# Fitting a nanobody to a DC-UbP/UBTD2 N-terminal domain

A surface that mixes acidic, polar and hydrophobic groups poses a problem of chemical exchange: a binder must strip away water and offer each group something at least as good. The site considered here was such a surface, formed by helices and neighbouring loops of a DC-UbP/UBTD2 N-terminal domain-containing protein from Pentapetalae. The binder was a nanobody with three recognition loops, CDR1, CDR2 and CDR3.

Target sequence: MGCAGSSQAKGDGSAKKIRKPKPWKHPQPITNSQLVQLREEFWDTAPHYGGRKEIWDALRAAAEADINLAQAIVDSAGVIIQNPDMTVCYDERGAKYELPKYVLSEPTNLIQEG

Starting nanobody: QVQLVESGGGLVQAGGSLRLSCAASGRTSSIYRMGWFRQAPGKEREFVAAIQRIKGRTYYADSVKGRFTISRDNAKNTVYLQMNSLKPEDTAVYYCAADTRFYGLYDYPGSYNYWGQGTQVTVSS

In silico complex, binder last:
């Protein structure tokens, strides 16, 4: 008989404030078009290795939004933030979601368009 | 851990064909994609082909497009490279590689964190 308090009990306790990754270098300098390709390959492939589509869709939307909108998205989807830069998250079933930094921000060694 | 073992290399006449195999063992469910690289004496290791483990999308270096075909048999955790219309410049040690990290571009050797020991392919004129 789940208590009505479950609708009030924000099982999320205190949602962590998220931030963009700190400045980082990609192991190789890449162009913007290569970065786009890398990101598309990640989002297309990662859901096949586990997790739920709804959570993956929320994470992609958050990764592509400004930080305030991203915070709202992860909070509303019930994403459990492990690392404040969103590189490690969980869902309520315990599935782990690992996001490479390149889907979350641009590397400092991005090659100006070629 | 993932272990990779290549086979199928050898000597072949120009215009001929060879089929390379790469058998993966260990924690193969973590493999995101596998690829083939090659290295000729005195040259840097260069990308040849790659294939995603689950989705099956393939990638090829321009120098081998239309001549080489990468394929996979996930039940056997094995990737194949069918090499047709071989040329002397295809002579190299061919290495199998696996990526378990989603780390970088498919054609960058640093994206792959497991490597086989290589198999020699020699194309005589």
């Amino acid at each position: 008989m789940g208590c009505a308090g479950s609708s009030q009990a924000k099982g999320d306790g205190s949602a962590k404030k998220i931030r963009k990754p700190k400045p980082w270098k990609h192991p190789q300098p890449i162009t913007n078009s290569q970065l786009v390709q890398l990101r598309e390959e990640f989002w297309d492939t990662a859901p096949h290795y586990g997790g739920r589509k709804e959570i993956w869709d929320a994470l992609r939307a958050a990764a592509e939004a400004d930080i305030n909108l991203a915070q709202a998205i992860v909070d509303s989807a019930g994403v459990i933030i492990q690392n404040p830069d969103m590189t490690v998250c969980y869902d309520e079933r315990g599935a782990k979601y690992e996001l490479p930094k390149y889907v979350l921000s641009e590397p400092t060694n991005l090659i100006q368009e070629g | 851990q993932v272990q990779l073992v290549e086979s199928g290399g050898g000597l072949v006449q120009a215009g001929g064909s060879l089929r390379l195999s790469c058998a993966a063992s260990g924690r193969t469910s973590s493999i995101y994609r596998m690829g083939w690289f090659r290295q000729a004496p005195g040259k840097e290791r260069e990308f040849v082909a790659a294939i995603q483990r689950i989705k099956g999308r393939t990638y090829y270096a321009d120098s081998v497009k239309g001549r080489f075909t990468i394929s996979r048999d996930n039940a056997k955790n094995t990737v194949y490279l069918q090499m047709n219309s071989l040329k002397p410049e295809d002579t190299a040690v061919y290495y199998c590689a696996a990526d378990t990290r989603f780390y970088g571009l498919y054609d960058y050797p640093g994206s792959y964190n497991y490597w086989g020991q290589g198999t020699q392919v020699t194309v005589s004129s």

All structures and binding outcomes below were computed, and none was measured. Residues are numbered sequentially along each chain, without an antibody numbering scheme. In each round, a script made mutations in the best design so far, called the incumbent.

## Round 1: Tyr103Asp and Gly110Ser

On this prediction, Tyr103Asp with Gly110Ser would make binding stronger, and both CDR3 mutations were carried forward. Tyr103 had rested against the target's Pro27, whereas the aspartate made a backbone hydrogen bond with target His26. Gly110 had no lasting contact, but serine, which adds a small hydroxyl-bearing side chain, hydrogen-bonded to target Gln28. Polar pairing with this target loop plausibly helped, although the credit could not be divided between the mutations.

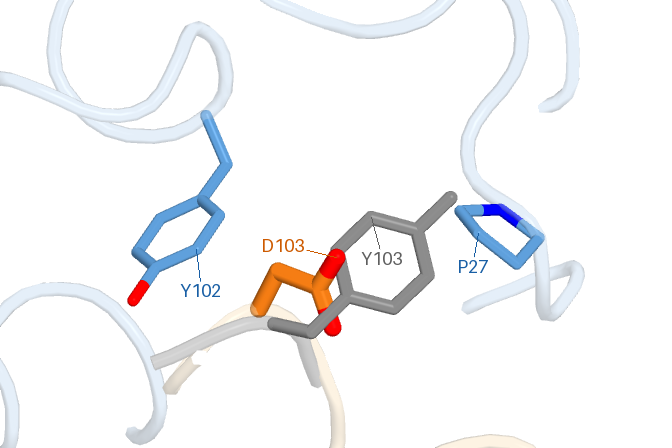
Tyr103Asp beside target Pro27 and Tyr102, with the old side chain in gray, the new one in orange and target residues in blue. Throughout, dashed lines are the polar contacts of just the one model drawn; the discussion ignores those that don't recur across predictions.

## Round 2: Asp103Ser, Tyr106Asn and Ser110Asn

The affinity of the Asp103Ser, Tyr106Asn and Ser110Asn variant was estimated to be lower than the incumbent's. Ser103 kept the backbone hydrogen bond to target His26, and CDR3 position 106 remained marginal, grazing target Glu41 instead of Gln37. Asn110, however, lost the hydrogen bond to target Gln28. That loss was a plausible cause, though it was not isolated.

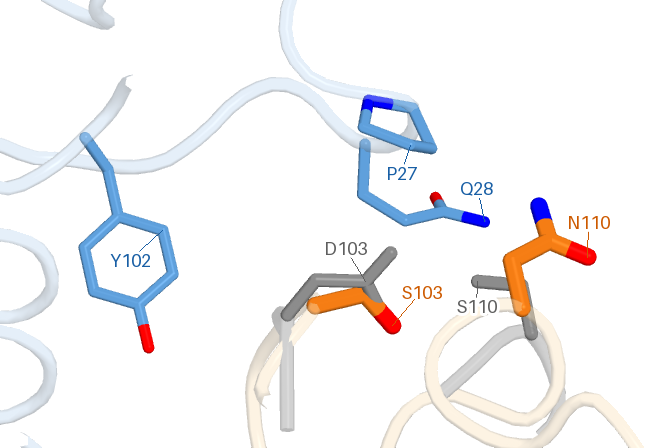
Asp103Ser and Ser110Asn with target Pro27, Gln28 and Tyr102.

## Round 3: Ile31Val and Leu105Arg

Predicted binding by the Ile31Val and Leu105Arg variant trailed that of the incumbent. In CDR1, valine preserved the backbone hydrogen bond to target Tyr49. In CDR3, Leu105 had packed against target Ile30 and Gln34; arginine kept Gln34 and a backbone bond to Gln28 but lost Ile30. A charged side chain probably suited that hydrocarbon neighbour poorly, although the valine may also have mattered.

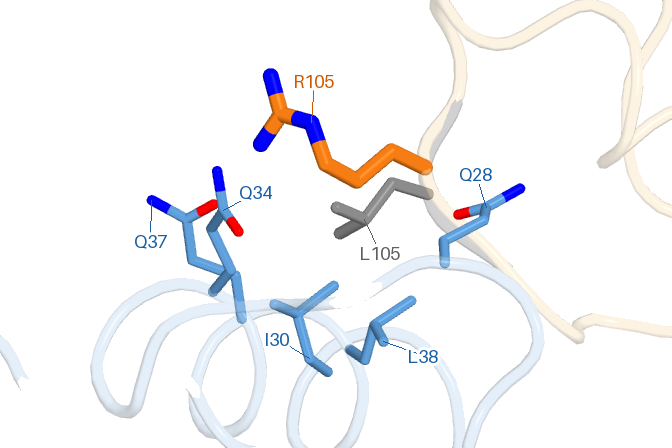
Leu105Arg among target Gln28, Ile30, Gln34, Gln37 and Leu38.

## Round 4: Arg53Lys, Ile54Pro and Tyr59Arg

The CDR2 variant Arg53Lys, Ile54Pro and Tyr59Arg was predicted to be affinity-lowering. Lys53 only brushed target Tyr49, against which arginine had packed, and Pro54 exchanged Tyr49 for Thr45 while keeping His48. Arg59 replaced a hydrogen bond to target Glu41 with a salt bridge. Lost packing around the Tyr49 ring may have outweighed the new charge pair, since exposed salt bridges must compete with water.

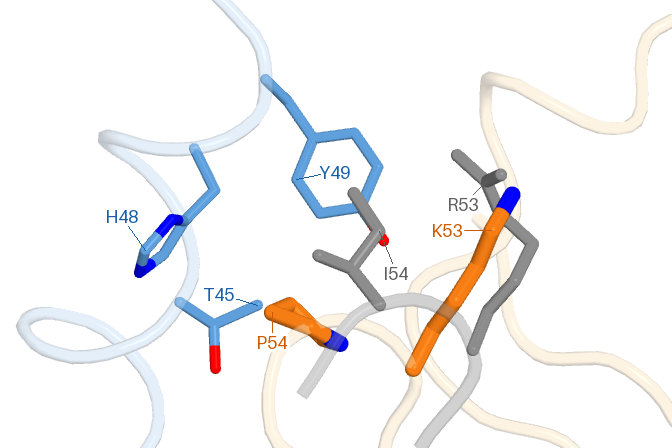
Ile54Pro and Arg53Lys near target Thr45, His48 and Tyr49.

## Round 5: Phe102Met

With Phe102Met in CDR3, the binder's predicted hold on the target became tighter, and this variant became the incumbent. Methionine retained packing against target Phe42 and Thr45 and the backbone hydrogen bond to the target's Tyr102, but gave up Glu41. Elsewhere, binder Arg53 gained a hydrogen bond to target Tyr49, while binder Tyr59 lost its bond to Glu41. A flexible hydrophobic chain may have settled more easily here, but the contacts did not clearly explain the gain.

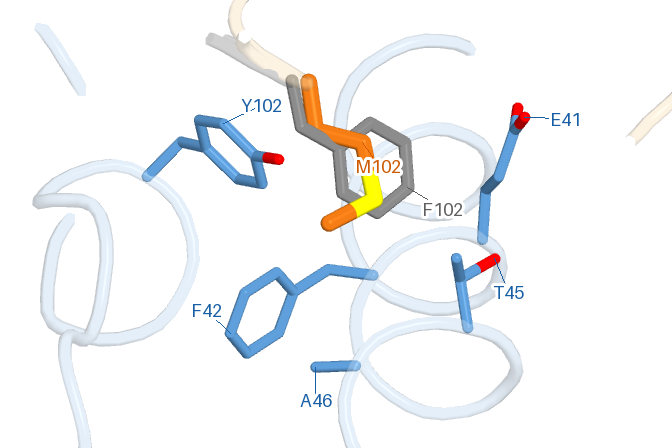
Phe102Met with target Glu41, Phe42, Thr45, Ala46 and Tyr102.

## Round 6: Tyr106Lys and Ser111His

According to the prediction, Tyr106Lys with Ser111His would make binding much weaker. In the incumbent's CDR3, Tyr106 lay at the fringe of target Gln37 and Glu41, and Ser111 hydrogen-bonded to target Gln28. The variant could not be placed on the target with confidence, so its contacts were unknown. Histidine may have been too bulky beside Gln28, or Tyr106 may have supported the shape of CDR3.

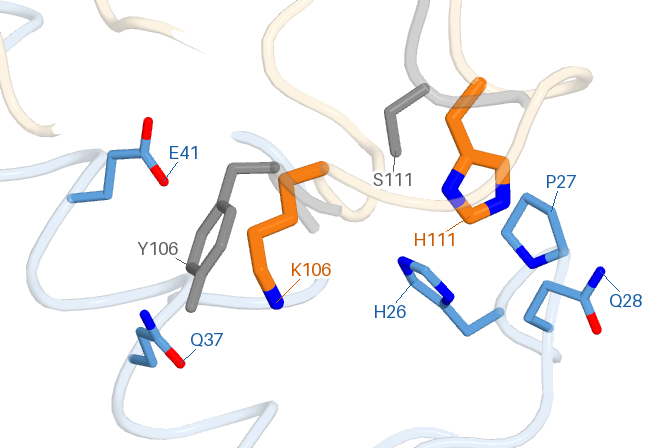
Ser111His and Tyr106Lys with target His26, Pro27, Gln28, Gln37 and Glu41.

## Round 7: Tyr32Arg

The Tyr32Arg variant's affinity was estimated to exceed the incumbent's, so this CDR1 mutation was kept. Tyrosine had packed against target Thr45 and Tyr49, and arginine retained only Tyr49. Binder Gln52 engaged target Glu41 and binder Tyr108 reached target Pro29, while Arg53 lost Tyr49 and Met102 lost Phe42. Arginine's flat, charged end often sits well against aromatic rings, but the benefit may equally have come from the wider rearrangement.

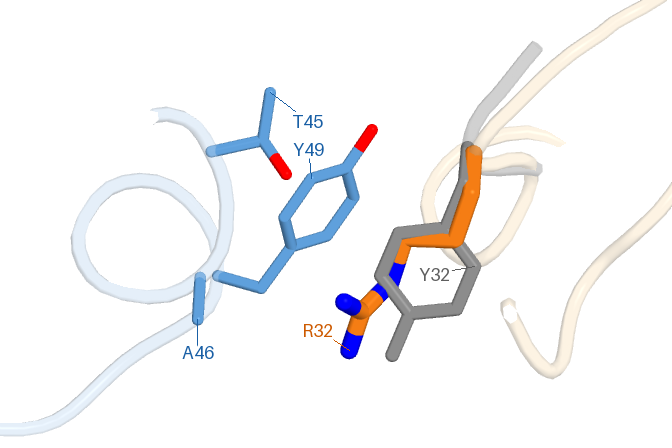
Tyr32Arg beside target Thr45, Ala46 and Tyr49.

## Round 8: Tyr108Asp

Modelled binding by the Tyr108Asp variant fell far behind that of the incumbent. This CDR3 tyrosine had covered target Gln28 and Pro29, whereas aspartate touched only Gln28. The hydrogen bonds to Gln28 from binder Ser110, Ser111 and the Leu105 backbone also disappeared. Aromatic rings pack well against proline, and this one probably also steadied the surrounding polar network.

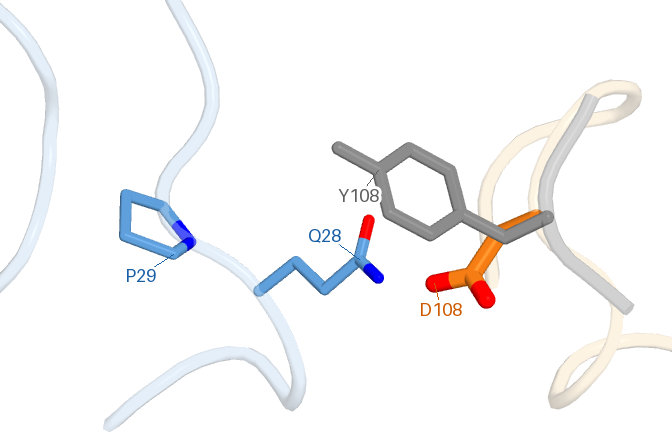
Tyr108Asp against target Gln28 and Pro29.

## Round 9: Asp103Tyr and Ser110Gly

Asp103Tyr with Ser110Gly, which restored the starting residues, was computed to lower affinity. By now position 103 only skimmed target His26 and Tyr102, with either side chain. Glycine lost serine's hydrogen bond to target Gln28, binder Leu105 and Ser111 lost theirs, and Tyr108 left target Pro29. This pointed toward position 110 as the more influential of the pair, without proving it.

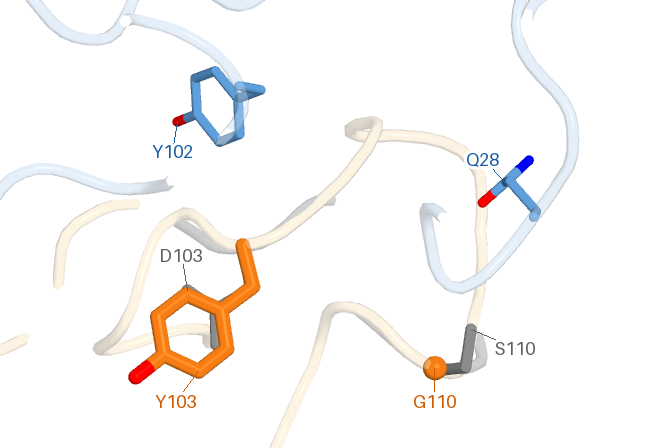
Asp103Tyr and Ser110Gly with target Gln28 and Tyr102.

## Round 10: Tyr106Phe and Tyr108Val

Tyr106Phe and Tyr108Val together left the predicted grip on the target far looser. Phe106 packed against target Gln37, which tyrosine had only grazed, but Val108 kept no persistent contact with the target. Valine is hydrophobic yet short, so this result and the earlier aspartate suggested that position 108 needed a ring's reach to cover Gln28 and Pro29. A cost from Phe106 could not be excluded.

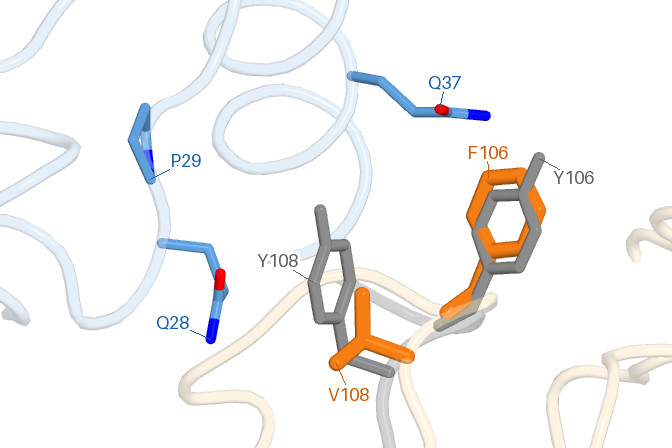
Tyr108Val and Tyr106Phe with target Gln28, Pro29 and Gln37.

## Round 11: Leu105Glu

On this prediction, Leu105Glu would weaken binding greatly. Like arginine before it, glutamate kept the backbone hydrogen bond to target Gln28 and the packing against Gln34 but lost Ile30. Binder Tyr108 also lost target Pro29, and Gln52 lost its hydrogen bond to target Glu41. A carboxylate is costly to remove from water, and a hydrophobic neighbour presumably offered little in return.

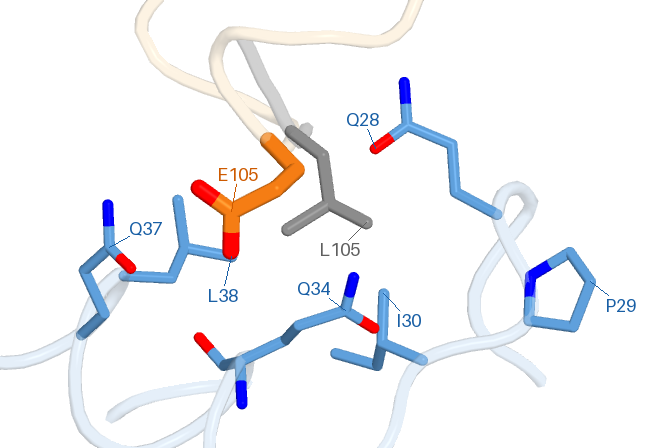
Leu105Glu among target Gln28, Pro29, Ile30, Gln34, Gln37 and Leu38.

## Round 12: Leu105Tyr

The Leu105Tyr variant's estimated affinity was below the incumbent's. Tyrosine packed against target Gln34 and Gln37 and hydrogen-bonded to the latter, but lost Ile30 and the backbone bond to Gln28. Binder Tyr108 slipped off Pro29, and Ser111 lost its bond to Gln28. Every replacement of Leu105 had forfeited Ile30, suggesting that leucine's compact, branched shape mattered as well as its lack of charge.

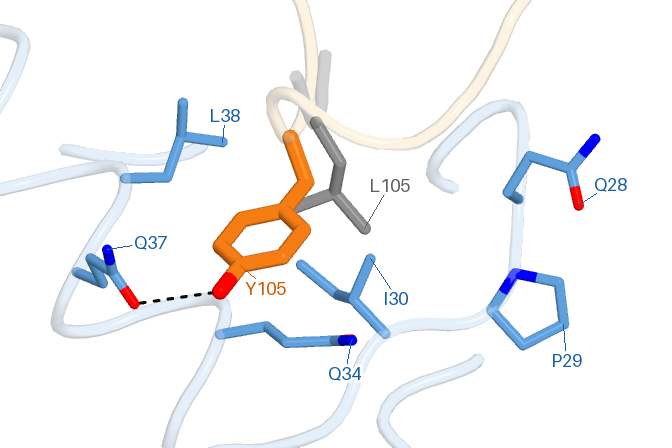
Leu105Tyr among target Gln28, Pro29, Ile30, Gln34, Gln37 and Leu38.

## Round 13: Ser110Arg

Computed binding by the Ser110Arg variant fell short of the incumbent's. Arginine merely brushed target Pro27 and did not replace serine's hydrogen bond to Gln28. As with glycine, the Gln28 bonds from binder Leu105 and Ser111 vanished, along with Tyr108's packing against Pro29. This single mutation supported the inference that a short hydroxyl side chain fitted here, where glycine offered nothing and asparagine and arginine missed the bond.

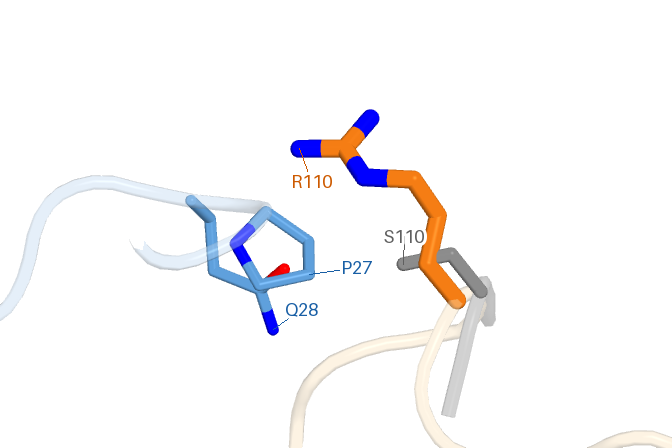
Ser110Arg near target Pro27 and Gln28.

## Round 14: Ile54Val, Arg101Lys and Met102Phe

The combination Ile54Val, Arg101Lys and Met102Phe was predicted to enhance affinity, and all were carried forward. Val54 added target Thr45 to isoleucine's contacts with His48 and Tyr49. CDR3 position 101 made no stable target contact before or after. Methionine had by then packed only against target Glu41, whereas Phe102 also reached Leu38 and Phe42, keeping the backbone bond to target Tyr102.

Broader hydrophobic packing may have offset the loss of binder Arg33's salt bridge to Glu41. Because the mutations came together, and methionine had earlier been favored, phenylalanine could not be credited alone.

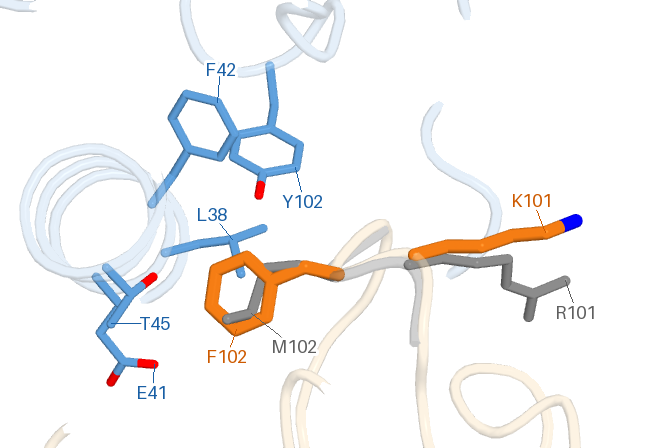
Met102Phe and Arg101Lys with target Leu38, Glu41, Phe42, Thr45 and Tyr102.

## Round 15: Val54Tyr and Arg57His

Under Val54Tyr and Arg57His, the binder's expected hold loosened. Tyr54 retained target His48 but lost Thr45 and Tyr49. Also in CDR2, Arg57 had formed a salt bridge with target Glu41, while the shorter, usually neutral histidine made no steady contact. Either poorer packing or the missing charge pair could have been responsible.

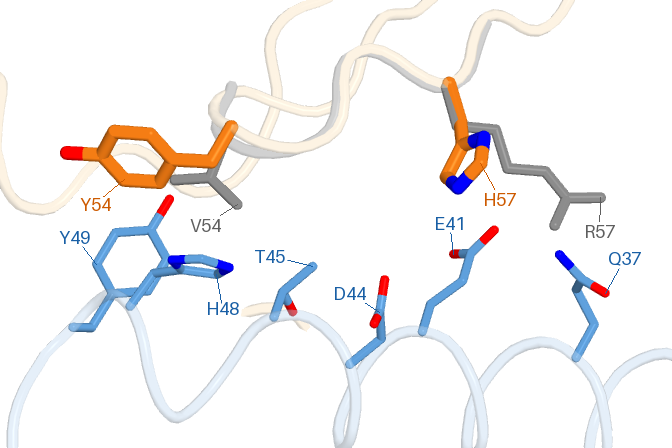
Val54Tyr and Arg57His with target Glu41, Asp44, Thr45, His48 and Tyr49.

## Round 16: Ser29Asn

On this prediction, Ser29Asn would leave binding about the same, and the incumbent stayed. Both side chains only skirted target Tyr49, so this CDR1 position probably lay too far toward the edge for a modest polar exchange to matter.

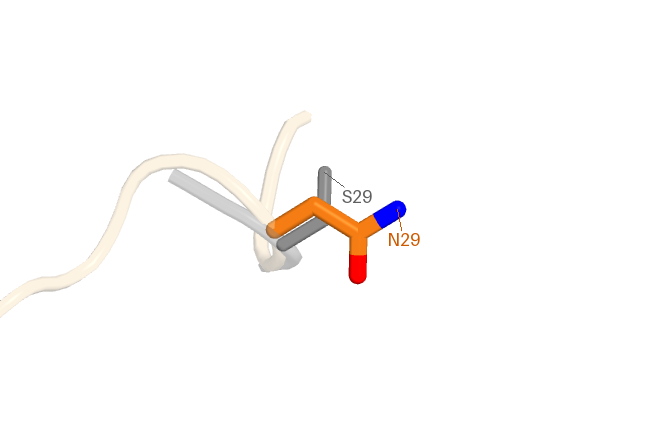
Ser29Asn, with no target residue close enough to be drawn.

## The resulting design and what the target asks for

The best design came from round 14 and differed from the start by Tyr32Arg, Ile54Val, Arg101Lys, Tyr103Asp and Gly110Ser. It was predicted to bind far better than the starting nanobody, with a confidently modelled interface.

Final nanobody: QVQLVESGGGLVQAGGSLRLSCAASGRTSSIRRMGWFRQAPGKEREFVAAIQRVKGRTYYADSVKGRFTISRDNAKNTVYLQMNSLKPEDTAVYYCAADTKFDGLYDYPSSYNYWGQGTQVTVSS

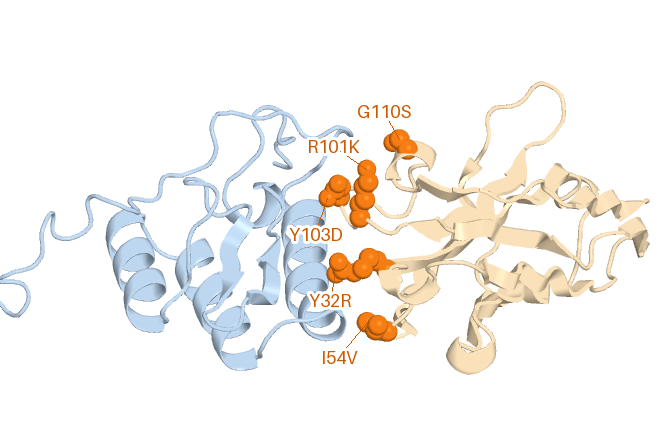
The whole final complex, with the target in pale blue, the binder in pale orange and side chains that differ from the start as orange spheres.

At the target loop from His26 to Ile30, the predictions favored a closely fitted CDR3: an aromatic Tyr108 over Gln28 and Pro29, an aliphatic Leu105 against Ile30 and nearby Gln34, and small serines at 110 and 111 bonding to Gln28. Binder Asp103 added a backbone bond to His26, though its side chain's value remained uncertain.

Along the helices, they favored a hydrophobic residue at binder position 102 near target Leu38 and Phe42, with methionine or phenylalanine suiting different backgrounds. Target Tyr49 was met by binder Arg32, the Ile31 backbone and a compact Val54. Target Glu41 paired with binder Arg57 and Tyr59, and Asp44 with Lys55, although these pairings were never tested alone.

The predictions argued against charge or an aromatic ring at binder position 105, a short side chain at 108, and replacing Ser110. Above all, they disfavored disturbing the network around target Gln28 and Pro29, where a single mutation could undo its neighbours' contacts as well as its own.